Q: What surface does the binder cover, and what are the starting sequences?

A: It covers a patch made mostly of loops, edged by helix, on the PHF5-like protein from Giardia intestinalis. The binder is an 83-residue minibinder.

Target: MNSLQVCRGYTGSFVGHVCSSCEGRCVSCEASERGAASCRVAQICRVCSQRPRRACVLCGLPGTTLAYYCERCVMLEKDRDGCPVRISE

Starting binder: GSYHPIIKKITLEELKKAKKITLTDKDGKTYTVVIDRKDYDEWYNEGLDQFEAVAYDDDGKKVGLANVVRESPTTVLVVFNVQ

Here is the predicted structure of the unmutated complex.
């Protein structure tokens, strides 16, 4: 069983996406908080924005909607911890 | 302060013609996103997912980068995380 790791690469200005099943989940804490899931649009590194194109930040399936950090994670500055894309080893 | 991003949907036809796109936050403050035609051409012709555009405040000061990203075959989103 491979565990997913978080990229943590230098964030560019490219926006990330999530798939329909992950919609509404914060890309940091993964919680589905009402209203808070749209606090800041998640930005990802250039490498993750291109490989594969528009993959879900959380699970890697095709992305359909913008990825977000929730308000709590933004208040804790988790949006500054680098690229949030989950990658497998 | 406000953490909410500005997300503006426009048509691809509007983007094709645009030199500048105005964004307005919840407080009525405006930002100007300047579309570089070479970046647009590269994005469109090479099928890239998104491209960056510089955002300016009302005083003409660079305040960051917005992203233009395809939303549907005929629409795009202009996305800017306001400070």
């Amino acid at each position: 069983m491979n565990s997913l790791q978080v990229c943590r690469g230098y964030t560019g200005s490219f926006v990330g996406h999530v798939c329909s099943s992950c919609e509404g989940r914060c890309v940091s804490c993964e919680a589905s908080e009402r209203g808070a899931a749209s606090c800041r649009v998640a930005q990802i590194c250039r490498v993750c924005s291109q490989r594969p194109r528009r993959a879900c930040v959380l699970c890697g399936l095709p992305g359909t909607t913008l990825a977000y950090y929730c308000e709590r994670c933004v208040m804790l500055e988790k949006d500054r911890d680098g690229c949030p894309v989950r990658i497998s080893e | 302060g406000s953490y909410h991003p500005i997300i503006k949907k426009i048509t691809l036809e509007e983007l094709k013609k645009a030199k500048k796109i105005t964004l307005t936050d919840k407080d009525g403050k405006t930002y100007t996103v300047v579309i570089d035609r070479k970046d647009y051409d590269e994005w469109y012709n090479e099928g890239l997912d998104q491209f960056e555009a510089v955002a300016y405040d009302d005083d003409g000061k660079k305040v960051g980068l917005a992203n233009v990203v395809r939303e549907s075959p005929t629409t795009v989103l202009v996305v800017f995380n306001v400070q």

The patch includes target S13 to V15, C39 to V41, L66 and the basic pair R53 and R54. Every structure and outcome here comes from computation, with nothing measured at the bench. Each variant is compared with the parent sequence, the best design up to that point, and all swaps are in the binder.

Q: Do P5→K and D49→N improve predicted binding, or are they a liability?

A: They're a liability. Lysine keeps proline's contact with target V41, reaches Y68 and hydrogen-bonds to S38. Neutral asparagine, however, gives up aspartate's salt bridges to target R53 and R54, which plausibly outweighs those gains.

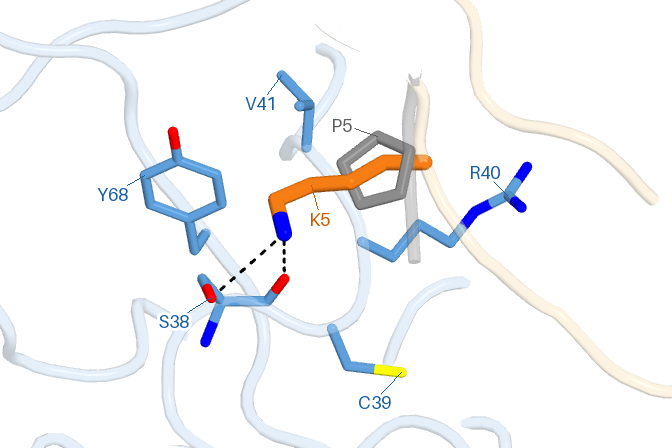
P5→K near target S38, V41 and Y68, with the old side chain gray, the new one orange and target residues blue. Throughout, dashed lines are the polar contacts of just the one model drawn; the text counts only contacts that most of the models share.

Q: Is the computed effect of Q50→R, R70→M and V79→I on affinity positive, negative or null?

A: Strongly negative, and the binder can't be placed reliably. In the parent sequence, Q50 lies against target F14 and V15 and hydrogen-bonds to the V15 backbone, R70 makes a backbone hydrogen bond to target R54, and V79 touches target V15 and V41. Any of these swaps could be responsible.

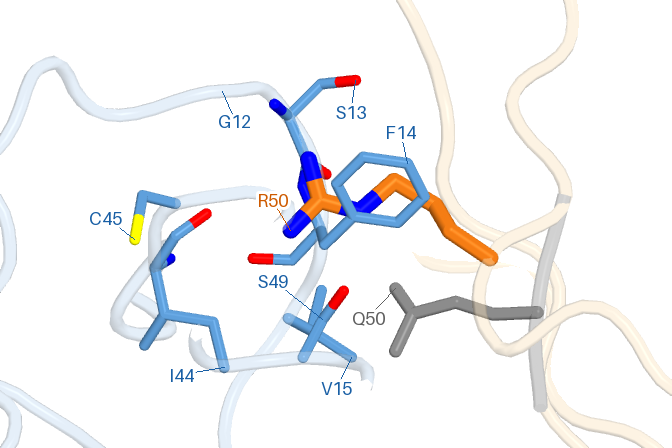
Q50→R laid onto the earlier pose, near target F14 and V15.

Q: What is the expected binding outcome of Q50→R, L65→F and V69→Y?

A: Likely badly impaired, again without a dependable pose. L65 has no steady contact to lose, but Q50 and V69 both rest on target V15. Longer or bulkier replacements may crowd that spot.

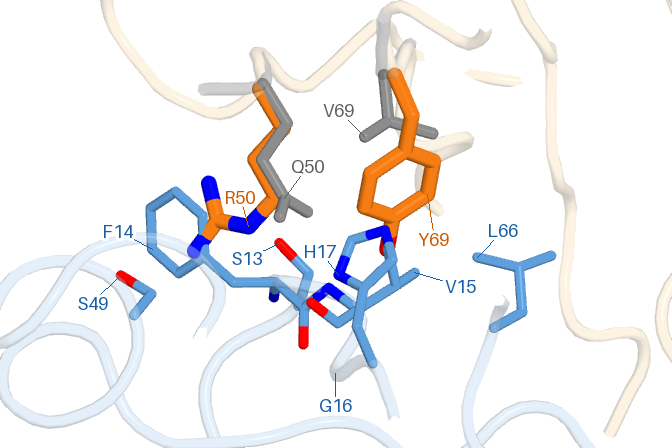
V69→Y and Q50→R laid onto the earlier pose, near target F14, V15 and H17.

Q: Is I7→K predicted to be affinity-enhancing, affinity-reducing or neutral?

A: Neutral. Lysine's carbon chain keeps isoleucine's contact with target L66, and it adds a hydrogen bond to Y68 for no clear benefit. The parent sequence keeps I7.

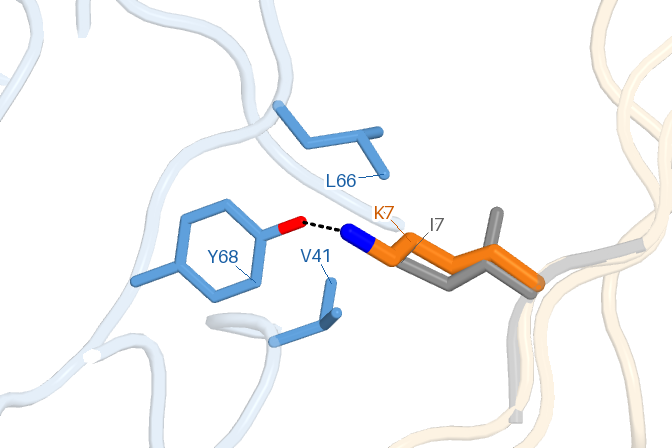
I7→K near target V41, L66 and Y68.

Q: After L65→T, N67→Y and L77→F, how well is the binder expected to bind?

A: Probably far less well. Tyrosine trades asparagine's hydrogen bond to the target S13 backbone for bonds to G12 and Q43. F77 still touches target L66, and position 65 stays out of contact. Binder V79 loses target V15, so the larger rings may be displacing the sheet.

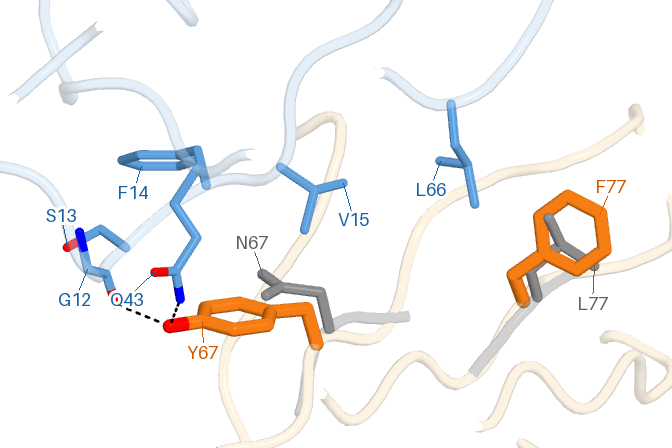
N67→Y and L77→F near target G12, S13, Q43 and L66.

Q: Do I7→F, Q50→E and R70→T improve the modelled fit?

A: No, predicted binding worsens sharply, and no trustworthy complex emerges. The original residues meet target L66, V15 and R54, respectively. Glutamate resembles glutamine in shape but lacks its hydrogen-bond donor, a possible cause that these combined swaps can't establish.

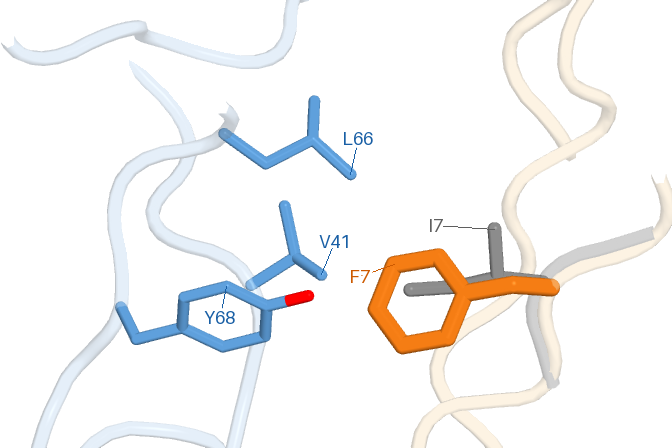
I7→F laid onto the earlier pose, near target V41, L66 and Y68.

Q: Do E52→P and L65→M help predicted binding or hurt it?

A: They help, and this variant becomes the parent sequence. The contacts don't explain why: E52 only grazes target S13, and neither new residue touches the target steadily.

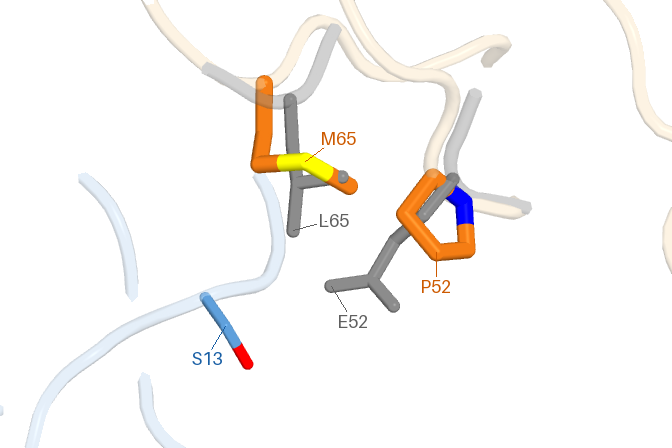
E52→P and L65→M near target S13.

Q: What is the computed effect of D49→S and V79→A on affinity?

A: Strongly negative. Serine loses the salt bridge to target R54, and alanine no longer reaches target V15 and V41. An electrostatic anchor and a hydrophobic contact disappear together.

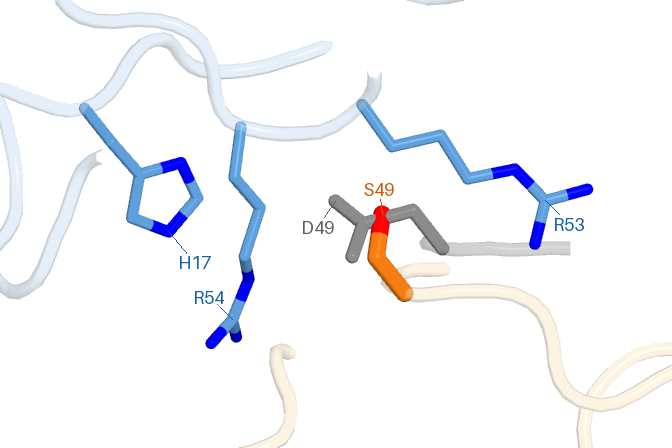
D49→S near target H17, R53 and R54.

Q: What is the expected binding outcome of D49→S alone?

A: Likely impaired. Serine only brushes target R54, the salt bridge is gone, and binder N67 loses a hydrogen bond to target Q43. This supports the value of an acid facing the arginines. The drop is smaller than with V79→A included, suggesting that V79 matters too.

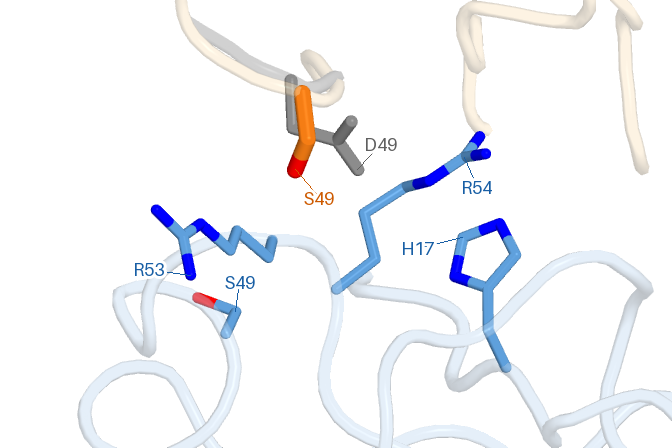
Binder D49→S near target H17, S49, R53 and R54.

Q: How would you classify Q50→F with Q83→Y?

A: Strongly affinity-reducing in the prediction, with the binder's position uncertain. Q83 scarcely meets target R40, whereas phenylalanine's side chain can't replace Q50's hydrogen bond to the target V15 backbone. Every Q50 replacement so far fares badly, though always alongside other swaps.

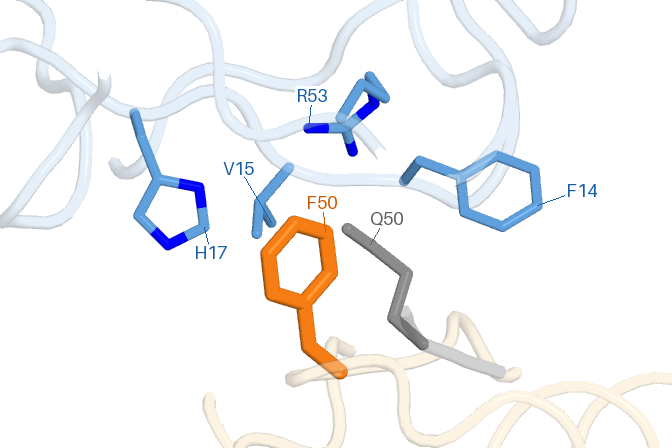
Q50→F near target F14, V15 and H17.

Q: After N81→L, how well is the binder expected to bind?

A: Probably far less well, and the model settles on no credible arrangement. N81 lies against target R40 and V41 and hydrogen-bonds to the V41 backbone. Leucine is similar in size but nonpolar, so losing that bond is the likely cause.

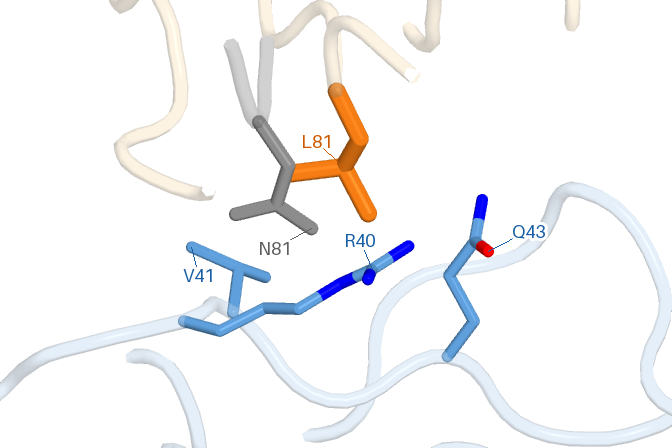
N81→L near target R40, V41 and Q43.

Q: Does P5→S improve the modelled fit?

A: Yes, predicted binding improves, and the swap is carried forward. Serine retains the contact with target V41, hydrogen-bonds to its backbone, and pairs backbone to backbone with target C39. Unlike proline, it has a backbone NH to donate. Binder Y3, H4 and I7 also gain contacts, suggesting that the whole segment settles closer.

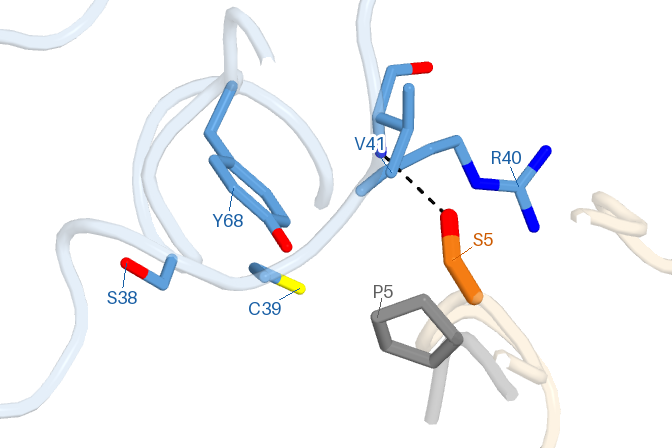
P5→S near target C39, R40 and V41.

Q: Are P52→G, V69→L and R70→G a gain or a liability for predicted binding?

A: Neither, so the parent sequence stays. Leucine reaches target V15, while position 52 goes from marginal contact to nothing steady. Glycine keeps R70's hydrogen bond to target R54, which needs only the binder's backbone.

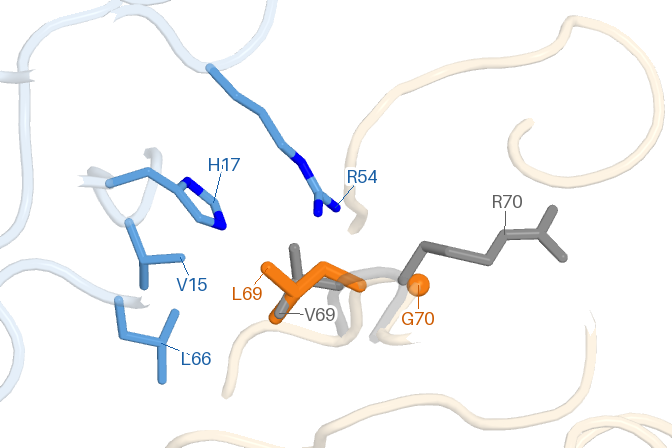
V69→L and R70→G near target V15, H17 and R54.

Q: Is the computed effect of S2→P, G47→N and N67→A positive, negative or null?

A: Positive, and all three join the parent sequence. P2 gains a backbone hydrogen bond to target R40, and N47 keeps glycine's to target R53. Alanine gives up the bond to target S13 and the V15 contact but still touches S13, while binder P52 now meets target F14. No single swap can take the credit.

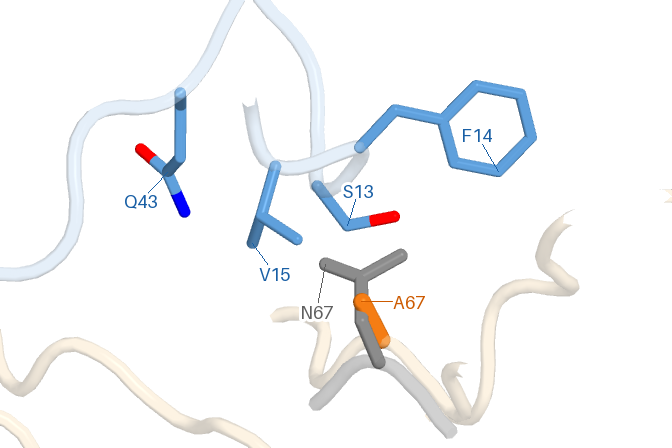
N67→A near target S13, F14 and V15.

Q: What binding outcome is expected from P52→L, V69→S and N81→L?

A: Likely severely impaired. L52 adds contact with target S13, and S69 trades target V15 for a hydrogen bond to H17. L81 loses the bond to the target V41 backbone, and binder S5 loses its bonds to target C39 and V41. This fits the result for N81→L alone.

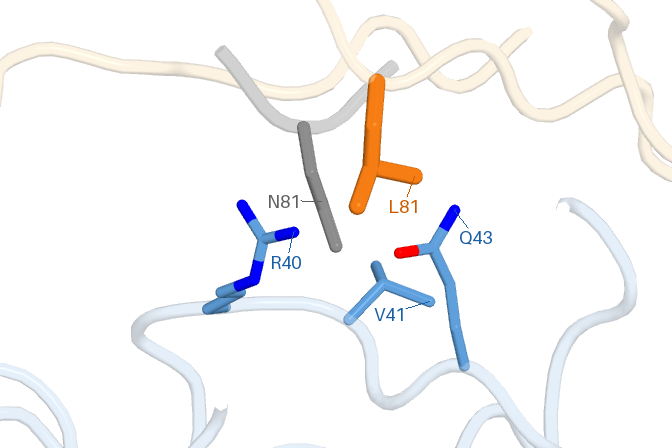
N81→L near target R40, V41 and Q43.

Q: Are I7→R and L77→I predicted to enhance affinity, reduce it or leave it alone?

A: They reduce it greatly. Arginine still touches target V41 and Y68, but I77 loses leucine's contact with target L66. Binder Y3, H4 and N47 also lose contacts, hinting at a wider shift that either swap might cause.

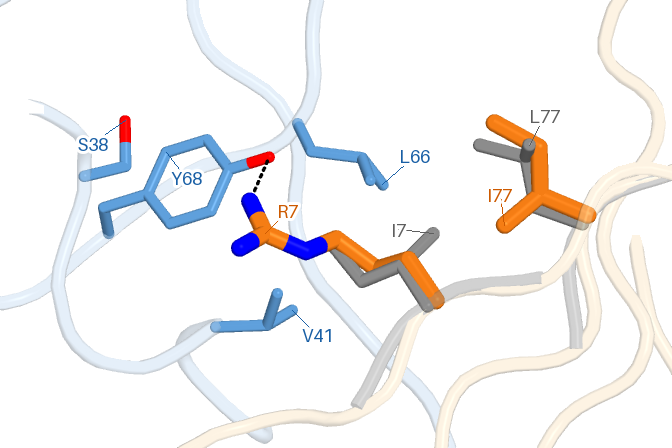
I7→R and L77→I near target V41, L66 and Y68.

Q: After M65→L, how well is the binder expected to bind?

A: Probably about as well as before, so M65 stays. Leucine makes firmer contact with target S13, while binder L48 loses a backbone hydrogen bond to target R53. This reversal hints that E52→P drove the earlier paired gain, although the surrounding sequence has since changed.

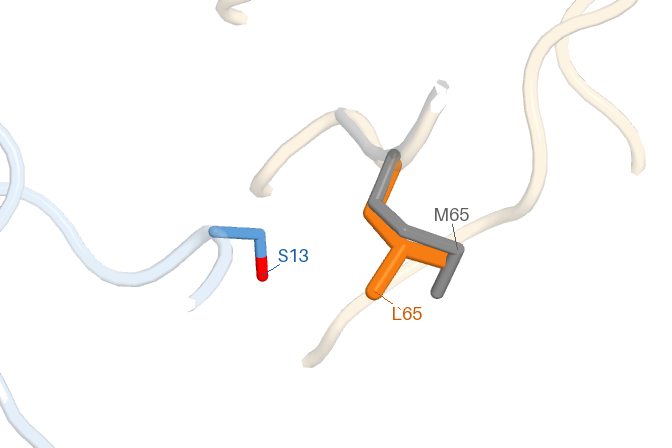
M65→L near target S13.

Q: Do I7→D, M65→Y and N81→E improve the modelled fit?

A: No, predicted binding worsens greatly. E81 keeps the bond to the target V41 backbone and adds a salt bridge to R40, and position 65 stays peripheral. But D7 loses target V41 and Y68, and binder Y3, H4 and S5 lose contacts. A short, charged side chain probably suits that hydrophobic spot poorly, though the swaps aren't separated.

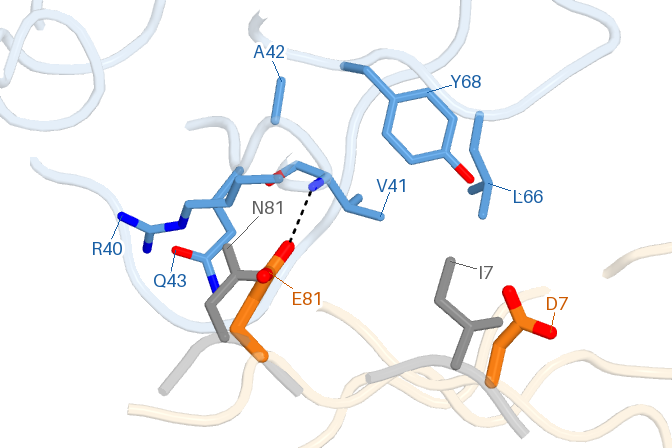
N81→E and I7→D near target R40, V41, L66 and Y68.

Q: Do A67→N and V69→A improve predicted binding, or are they a liability?

A: They're a liability, and neither is kept. Asparagine regains the hydrogen bond to the target S13 backbone and the contact with V15, but A69 hardly reaches V15, and binder L48 loses its bond to target R53. The smaller side chain at 69 may cost more than the restored bond returns.

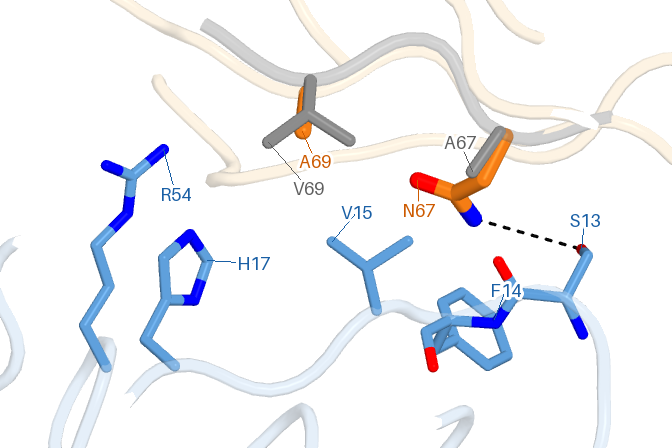
A67→N and V69→A near target S13, V15 and R54.

Q: Which design is best overall?

A: The one carrying S2→P, P5→S, G47→N, E52→P, L65→M and N67→A. Its predicted binding is far better than the start's, and its interface is modelled with confidence.

Final binder: GPYHSIIKKITLEELKKAKKITLTDKDGKTYTVVIDRKDYDEWYNENLDQFPAVAYDDDGKKVGMAAVVRESPTTVLVVFNVQ

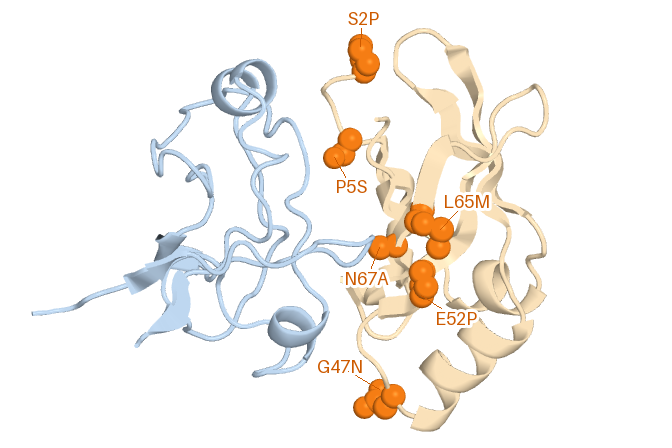
The final complex, with the target pale blue, the binder pale orange and side chains that differ from the start as orange spheres.

Q: What does this target want from a binder?

A: The predictions favor hydrogen bonds to its exposed loop backbone. Serine at binder position 5 engages target C39 and V41, asparagine at 81 bonds to V41, and glutamine at 50 bonds to V15, though Q50 is never swapped alone. They also favor aspartate at 49, facing target R53 and R54.

Around those anchors, the predictions lean toward medium-sized hydrophobic side chains: binder V69 and V79 against target V15, L77 against target L66, and I7 against target V41 and Y68. Position 65 accepts leucine or methionine, and position 70 seems to contribute through its backbone.

The clearest things to avoid are leucine at 81, losing the charge at 49 and proline at 5. Combined swaps also caution against shrinking 69 or 79 and adding bulky rings near target V15. An extra hydrogen bond or salt bridge is no guarantee of better predicted binding, especially when established contacts are lost along the way.